# Shaping a minibinder against an archaeal NifU-like protein

Target, an archaeal NifU-like protein: MSNIYSENILHYYKNPKNKGKLDNPTLEFSENNPLCGDHLQMQAILDENDKIIDIKWDGQGCAISQASASILTQMVKLEEMNLDDIRKFDKDDLLEQLGINLSPNRLKCALLSLSTLKSGVITHLGMRESGDILIKSNDNK

Starting binder, 81 residues in three helices: DIIEKFEKLFEFIKRSFNELPEDVKIEILKNILAYFAEQQGKVGILVFKTKDKEEKKKLKKLYNAYSYFISKLYDFKKELE

In silico complex, binder last:
């Protein structure tokens, strides 16, 4: 039976990258995984061209989901991704960096970070295209 | 019109899902549903706390618009299942 955790997963679990919170994020999205109690928040600051100029994650969960969040956010920064790059992000590129053989349950943990980020990007762009409908009506108090 | 804005948001979300692989659509839609359910809950709290009758009416309209939108997202989720 293969090792549950690759050396890369253990490295990032013990040495998380980009973990924390941003002041005044442009984009913020959180996801819970009720099956294992995982929680993940993604925050990003965008420039005027939708380029991600800073990104942080925070939360708790299994080693795979935390390592995945570290690796994904590092890839985003290294490749200087914009929101369109996130929408088109191929999950297999993230899974390759994790270097694990995936059972269905491990796959869900491994993709929690990407799922959260894609969900946040889609929601952010949708809210922007539809107008000021949700933020101004909810949050002006 | 608030309903029209939510209809535009729904159509944007549906279009965005055409670009997603089939195996991630359900999970991403669940996340988006949870997000908007949380936003509706916040509006519900404001409806309860707000004393001014006219402002309370506006908040109730927003709450109901969320219900309409969330219902459309659930119908979409059923189409994906």
């Amino acid at each position: 039976m293969s090792n549950i955790y690759s050396e890369n997963i253990l490295h990032y679990y013990k040495n998380p990258k980009n973990k924390g919170k941003l002041d005044n994020p442009t984009l913020e999205f959180s996801e819970n995984n009720p099956l294992c109690g995982d929680h993940l928040q993604m925050q990003a600051i965008l420039d005027e061209n939708d380029k991600i100029i800073d990104i942080k994650w925070d939360g708790q969960g299994c080693a795979i989901s935390q390592a995945s969040a570290s690796i994904l956010t590092q890839m985003v920064k290294l490749e200087e991704m914009n929101l369109d790059d996130i929408r088109k992000f191929d999950k297999d590129d993230l899974l390759e960096q994790l270097g694990i053989n995936l059972s269905p349950n491990r796959l869900k943990c491994a993709l929690l970070s990407l799922s959260t980020l894609k969900s946040g990007v889609i929601t952010h762009l949708g809210m922007r295209e539809s107008g000021d409908i949700l933020i101004k009506s909810n949050d002006n108090k | 019109d608030i309903i029209e804005k939510f209809e535009k948001l729904f159509e944007f979300i549906k279009r965005s899902f055409n670009e997603l692989p089939e195996d991630v659509k359900i999970e991403i839609l669940k996340n988006i549903l949870a997000y908007f359910a949380e936003q509706q809950g916040k509006v519900g709290i404001l409806v309860f706390k707000t004393k001014d009758k006219e402002e309370k009416k506006k908040l109730k309209k927003l709450y109901n618009a969320y219900s309409y939108f969330i219902s459309k997202l659930y119908d979409f989720k059923k189409e994906l299942e």

The target's site is largely helical, with Ser115, Ser119, Ile122 and Met127 along its face and Arg87, Lys91 and Lys108 to one side. Phe29 and Glu31 lie on a strand, and Ile133 to Ile135 on a loop.

All structures and binding effects here come from computation, not experiment. Every swap is in the binder. Each mutant is built from the running best and replaces it only if predicted to improve on it.

## Helix 1 and the rim of the site

Mutant 1 carries Lys5→Glu and Phe6→Glu. Both old residues lie against target Ile133, and Phe6 also against Leu134. Does it bind worse than the starting design?

Prediction: Yes, far worse. No reliable binding arrangement emerges. Two carboxylates probably suit this greasy loop poorly.

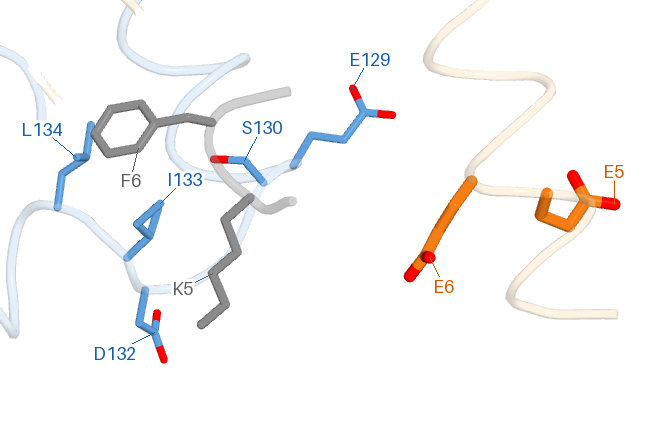
Lys5→Glu and Phe6→Glu overlaid on the earlier pose near target Ile133 and Leu134, with old side chains gray, new ones orange and target residues blue. Throughout, dashed lines are the polar contacts of just the one model drawn; the description keeps to bonds found in a majority of the models.

Mutant 2 carries Glu27→Asp and Lys58→Arg. Glu27 pairs with target Lys108 but sits near the like-charged Glu31; Lys58 has no lasting contact. Does this enhance binding?

Prediction: Yes, and it becomes the running best. The shorter Asp27 keeps the salt bridge while avoiding target Glu31, and Arg58 hydrogen-bonds to the backbone of target Ile135. Either could help.

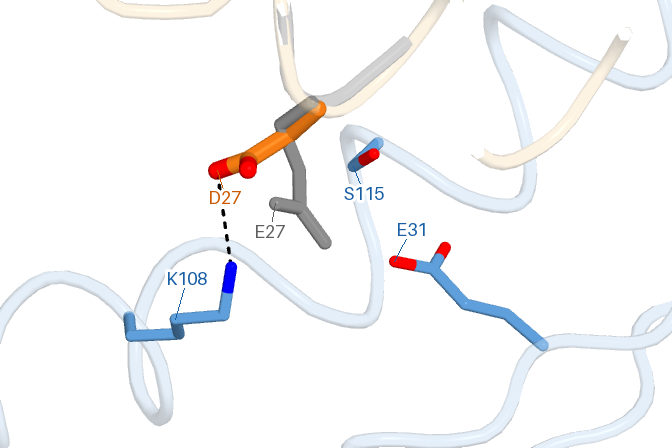
Glu27→Asp with target Glu31 and Lys108.

Mutant 3 carries Phe12→Leu, Pro21→Ala, Ile32→Thr and Tyr35→His. On the target, Phe12 covers Ile122, Leu125, Gly126 and Glu129; Pro21 grazes Lys91; Ile32 meets Ile122; and Tyr35 meets Phe29 and Thr123. Which way does affinity shift?

Prediction: Sharply downward, leaving no dependable pose. Shrinking several packing residues together probably removes too much nonpolar surface.

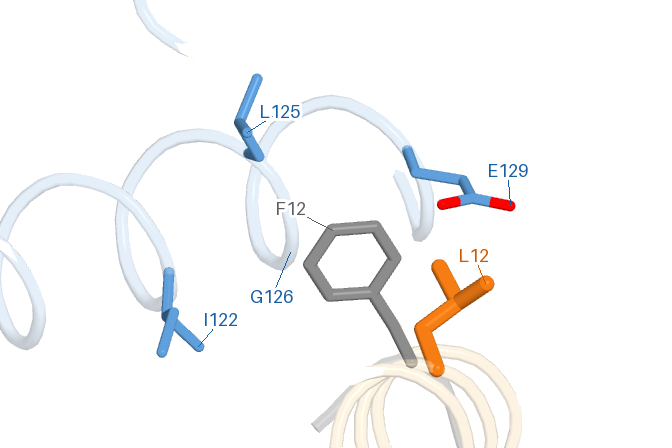
Phe12→Leu overlaid on the earlier pose, with target Ile122, Leu125, Gly126 and Glu129.

## Helix 2 and its flanks

Mutant 4 carries Pro21→Glu and Ile28→Arg. Pro21 grazes target Lys91, while Ile28 rests on Ser115, Lys118 and Ser119. Does it bind more or less avidly?

Prediction: Less avidly. Glu21 still only grazes target Lys91. Arg28 hydrogen-bonds to target Ser119, but binder Asn31 loses its own bond there and binder Ile32 leaves target Ile122. The long arginine may crowd its neighbors.

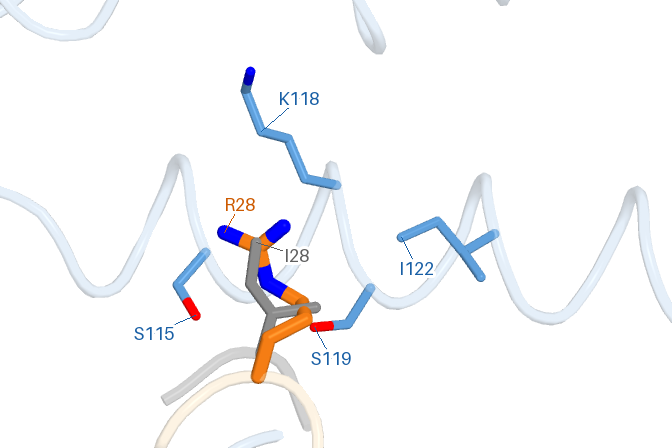
Ile28→Arg with target Ser115, Lys118, Ser119 and Ile122.

Mutant 5 carries Phe12→Trp, Leu20→Phe, Ile28→Leu and Leu59→Ile. Phe12 and Leu20 share target Ile122, Ile28 sits by the target's two serines, and Leu59 brushes target Ile135. Is the combination beneficial?

Prediction: No, it is inconsequential. The binder shifts: Trp12 meets target Arg87, Val121 and Ile122, and Phe20 reaches Lys91, Leu111, Leu114 and Lys118. Leu28 and Ile59 make only glancing contact, and binder Phe6 leaves target Ile133. Gains and losses seem to cancel.

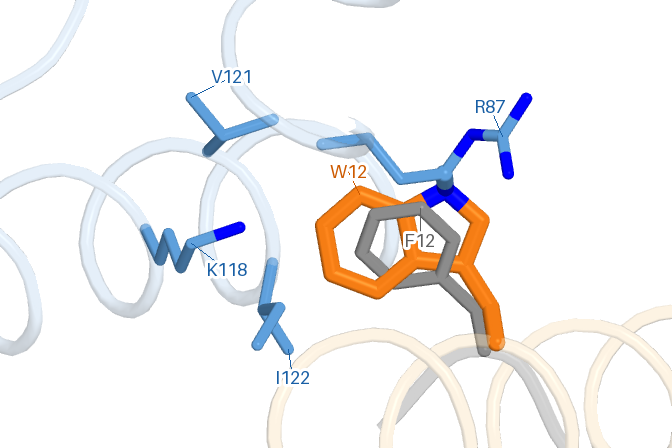
Phe12→Trp, with the old binder overlaid on the new pose, near target Arg87, Val121 and Ile122.

Mutant 6 carries Ile2→Asp and Glu19→Tyr. Ile2 leans on target Ile133, and Glu19 forms a salt bridge with target Arg87. Is it a poorer binder than the running best?

Prediction: Yes, it binds worse. Asp2 finds no steady partner, Tyr19 scarcely reaches target Arg87, and two helix 3 hydrogen bonds disappear. Losing both packing and a charge pair plausibly explains it.

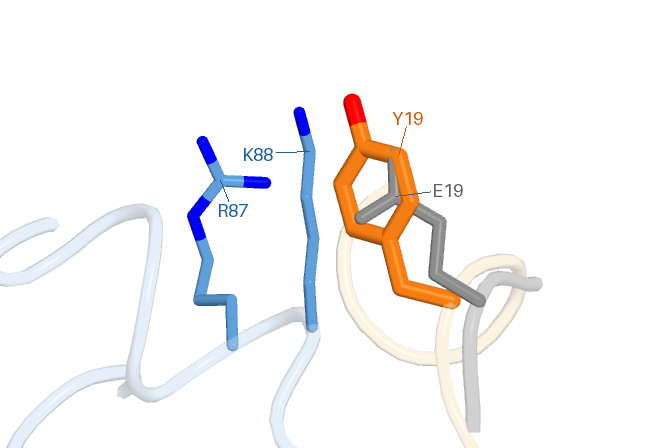
Glu19→Tyr with target Arg87 and Lys88.

Mutant 7 carries Ile28→Glu and Leu46→Met. Ile28 contacts target Ser115, Lys118 and Ser119; Leu46 skims target Ile135. Does it strengthen binding?

Prediction: No, it greatly reduces binding. Met46 settles against target Ile135, and Glu28 bonds to Ser119, a bond binder Asn31 loses. Glu28 also approaches target Glu31, so repulsion is a likely cost.

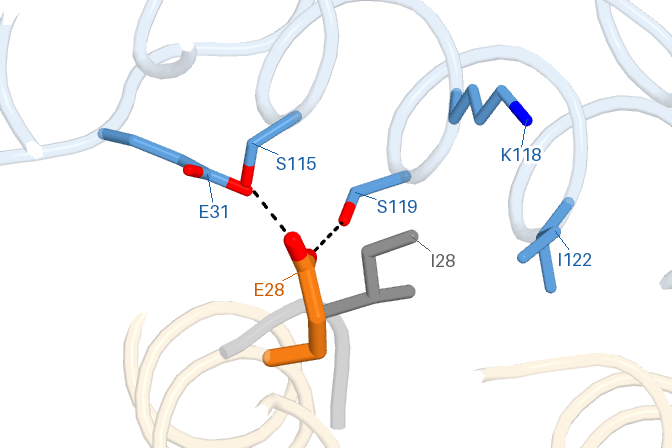
Ile28→Glu with target Glu31, Ser115 and Ser119.

Mutant 8 carries Glu19→Tyr and Phe36→Ile. Glu19 pairs with target Arg87, and Phe36 covers target Thr123 and Met127. In which direction does affinity move?

Prediction: Downward, with a different pose. Tyr19 lies against target Arg87 and Lys88 and gains a backbone hydrogen bond with Lys118, while Ile36 merely brushes Ser130. These contacts apparently cannot replace the salt bridge and aromatic packing.

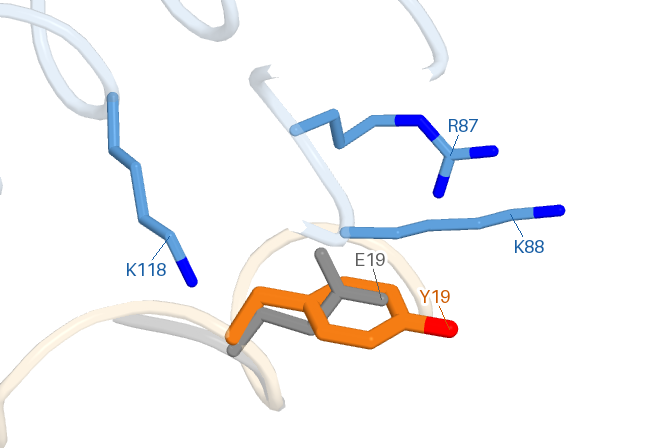
Glu19→Tyr, with the old binder overlaid on the new pose, near target Arg87, Lys88 and Lys118.

Mutant 9 carries Ile28→Val and Asn31→Ala. Ile28 rests on target Ser115, Lys118 and Ser119, and Asn31 hydrogen-bonds to both serines and target Glu31. Is binding more or less avid?

Prediction: More avid, making this the running best. Val28 retains both serines, and Ala31 fits against target Phe29 and Glu31. Binder Leu20 and Val24 gain target Lys118 and Leu111, respectively. Smaller side chains may let helix 2 seat better, outweighing the lost hydrogen bonds.

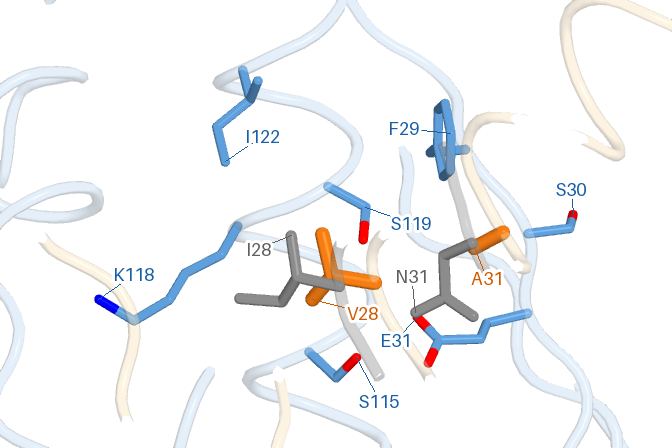
Asn31→Ala and Ile28→Val with target Phe29, Glu31, Ser115 and Ser119.

Mutant 10 carries Phe36→Ser and Arg58→Ile. Phe36 covers target Thr123 and Met127, while Arg58 bonds to the backbone of target Leu134 and Ile135. Is this an advantage?

Prediction: No, it is highly detrimental. Neither new residue holds a contact. Serine is probably too small to replace the ring, and isoleucine's side chain cannot donate hydrogen bonds.

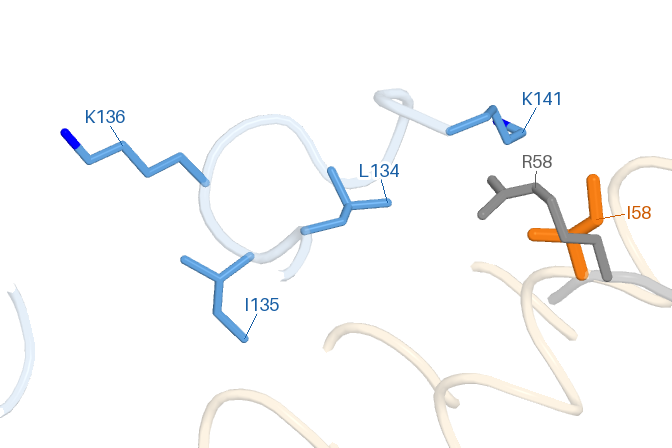
Arg58→Ile with target Leu134 and Ile135.

## The binder's loop and nearby helices

Mutant 11 carries Pro21→Glu, Val24→Leu, Arg58→His and Leu59→Tyr. On the target, Pro21 meets Lys91, Val24 meets Leu111, Arg58 bonds to the Leu134 and Ile135 backbone, and Leu59 skims Ile135 and Ser137. Is binding worse than in the running best?

Prediction: No, it is better, and this becomes the running best. Glu21 bonds to the backbone of target Lys91 despite nearby Asp90, and Leu24 spans target Leu111 and Lys118. These gains may drive the improvement. His58 and Tyr59 have no steady contacts, suggesting Arg58's bonds are dispensable.

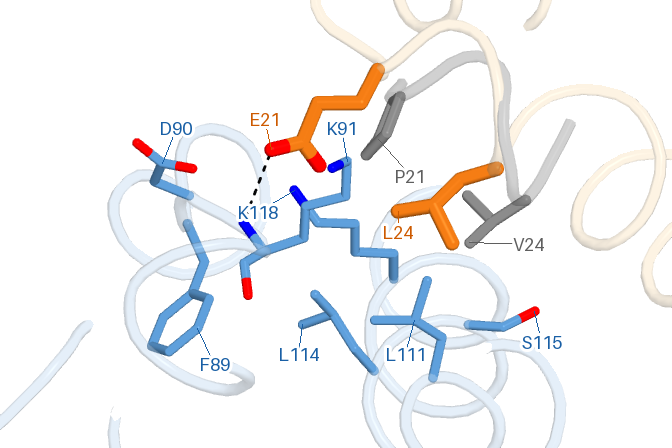
Pro21→Glu and Val24→Leu with target Asp90, Lys91, Leu111 and Lys118.

Mutant 12 carries Phe6→Pro and Val28→Thr. Phe6 rests on target Ile133, and Val28 on target Ser115 and Ser119. Does it improve binding?

Prediction: No, it reduces binding. Thr28 hydrogen-bonds to target Ser115, but Pro6 loses Ile133. Proline may also distort helix 1, so threonine's own effect is unclear.

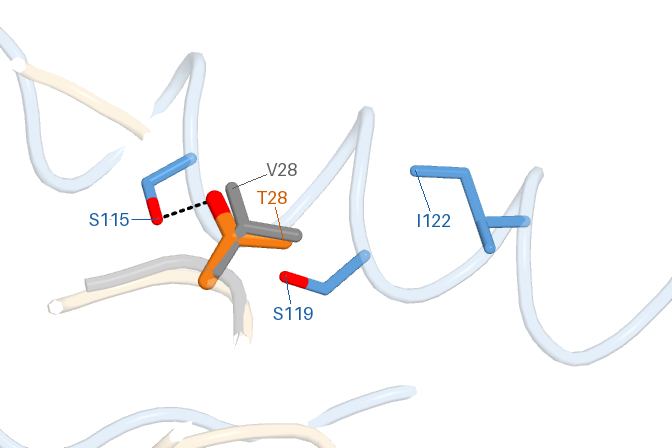
Val28→Thr with target Ser115 and Ser119.

Mutant 13 carries Lys5→Arg, Phe12→Leu, Glu21→Pro and Asp23→Glu. Lys5 grazes the target around Ile133, and Phe12 covers target Leu125, Gly126 and Glu129. Glu21 and Asp23 both hold target Lys91. Where does affinity go?

Prediction: Downward. Arg5 reaches target Ile133 and Glu23 keeps the salt bridge, but Leu12 loses target Leu125 and Pro21 lacks the backbone bond. Either loss could be responsible.

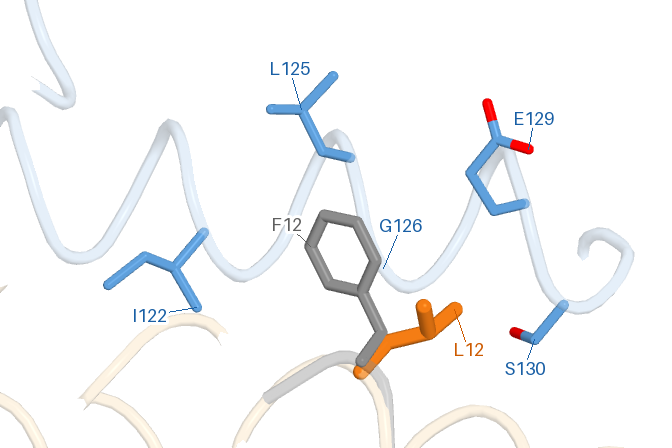
Phe12→Leu with target Leu125, Gly126 and Glu129.

Mutant 14 carries Val28→Ile and His58→Lys. Val28 touches target Ser115 and Ser119; His58 has no steady partner. Does avidity of binding rise or fall?

Prediction: Apparently neither. Ile28 adds target Lys118, binder Leu20 trades that residue for Ile122, and Lys58 stays unengaged. Either branched side chain seems to fit at 28.

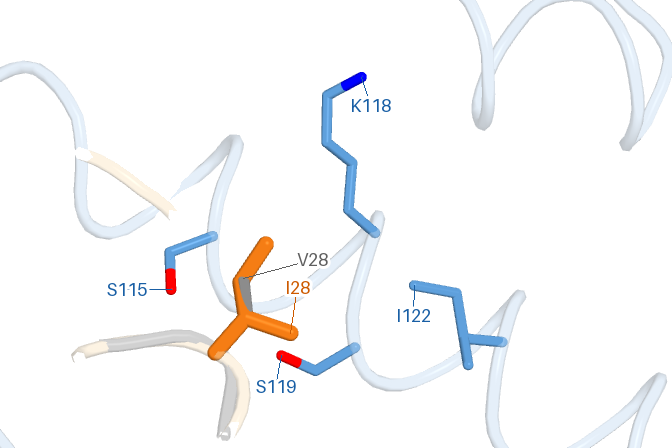
Val28→Ile with target Ser115, Lys118 and Ser119.

## Aromatic and charged contacts

Mutant 15 carries Phe6→Trp and Tyr66→Trp. The old rings lie on target Ile133 and Ile135, respectively. Do these swaps benefit binding?

Prediction: No, they are detrimental. Trp6 keeps target Ile133, Trp66 moves to Leu134, and binder Lys8 leaves target Ser130. The contacts offer no clear explanation.

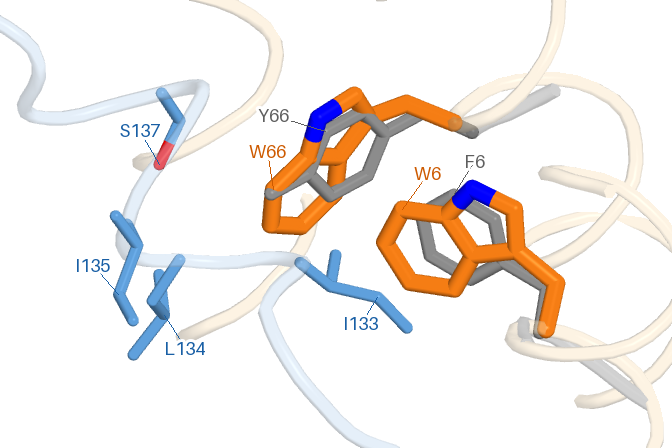
Tyr66→Trp and Phe6→Trp with target Ile133, Leu134 and Ile135.

Mutant 16 carries Leu20→Phe and Tyr35→Glu. Leu20 touches target Lys118, and Tyr35 spans target Phe29 and Thr123. Does it bind worse than the running best?

Prediction: Yes, far worse. Phe20 adds target Ile122, but Glu35 keeps only Phe29. Binder Leu9 and Ile32 lose target Met127 and Ile122, respectively. A charge replacing the ring is the likelier cause, since mutant 5 tolerates Phe20, albeit in a shifted pose.

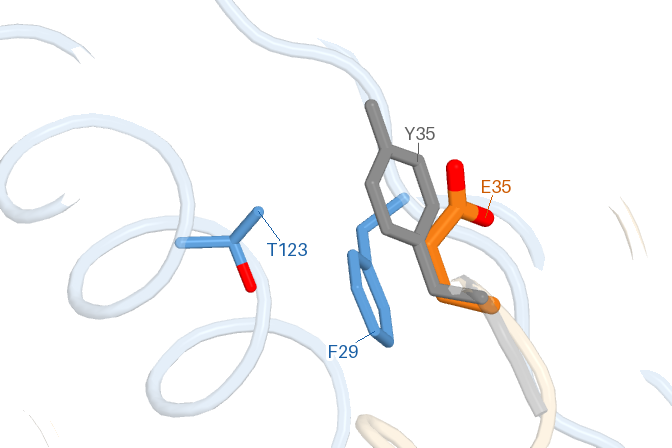
Tyr35→Glu with target Phe29 and Thr123.

Mutant 17 carries Glu19→Asp and Gln39→Glu. Glu19 pairs with target Arg87; Gln39 has no lasting contact. Is binding enhanced?

Prediction: No, it is essentially unaltered. Asp19 preserves the salt bridge and Glu39 only skims target Ile135, so the shorter acid seems sufficient here.

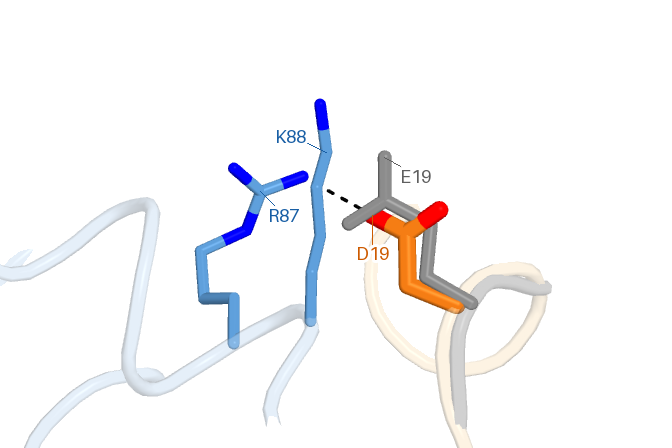
Glu19→Asp with target Arg87 and Lys88.

Mutant 18 carries Phe10→Tyr, Glu19→Asp, Leu20→Tyr and Glu21→Asp. Phe10 has no steady contact; the others engage target Arg87, Lys118 and Lys91, respectively. Which way does affinity move?

Prediction: Steeply downward. Tyr10 stays unengaged and Tyr20 adds target Ile122, but Asp19 loses the salt bridge and Asp21 the backbone bond. Shortening both acids around a bulkier residue may put their partners out of reach.

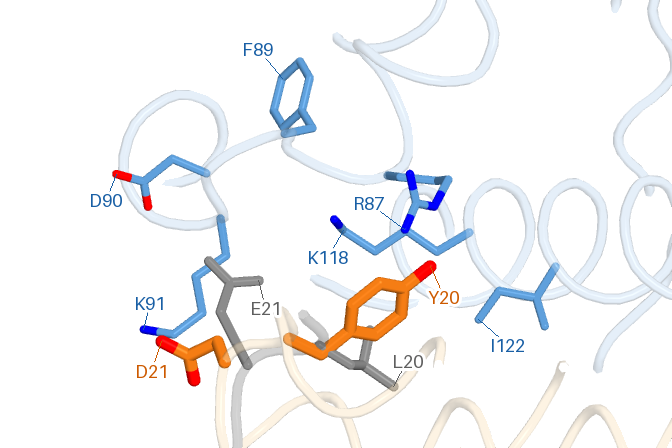
Glu21→Asp and Leu20→Tyr with target Arg87, Lys91, Lys118 and Ile122.

## What this target wants

Mutant 11 is the overall best, with a confidently modelled interface and far better predicted binding than the start. It combines Pro21→Glu, Val24→Leu, Glu27→Asp, Ile28→Val, Asn31→Ala, Lys58→His and Leu59→Tyr.

Final binder: DIIEKFEKLFEFIKRSFNELEEDLKIDVLKAILAYFAEQQGKVGILVFKTKDKEEKKHYKKLYNAYSYFISKLYDFKKELE

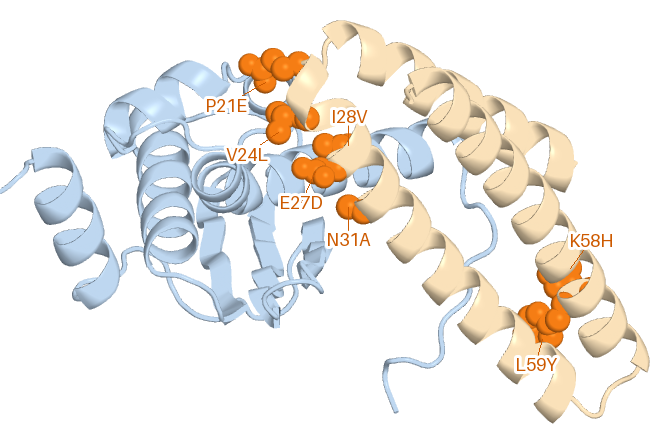
The final complex, with the target pale blue, the binder pale orange and side chains differing from the start as orange spheres.

Swaps always come in groups, so individual preferences remain inferences. The predictions favor a nonpolar core: binder Phe12, Tyr35 and Phe36 as broad rings, supported by Leu9 and Ile32, over the target's Ile122 to Met127 stretch and Phe29. Binder Phe6 covers target Ile133.

Along helix 2, they favor leucine at 24, valine or isoleucine at 28, and a small alanine at 31. At the rim, they favor acids at binder 19, 23 and 27, facing target Arg87, Lys91 and Lys108, plus a glutamate at 21 that reaches the Lys91 backbone. Positions 58 and 59 need no direct contact.

The predictions argue against shrinking or charging the aromatic residues, placing a charge at 28, and letting an acid approach target Glu31.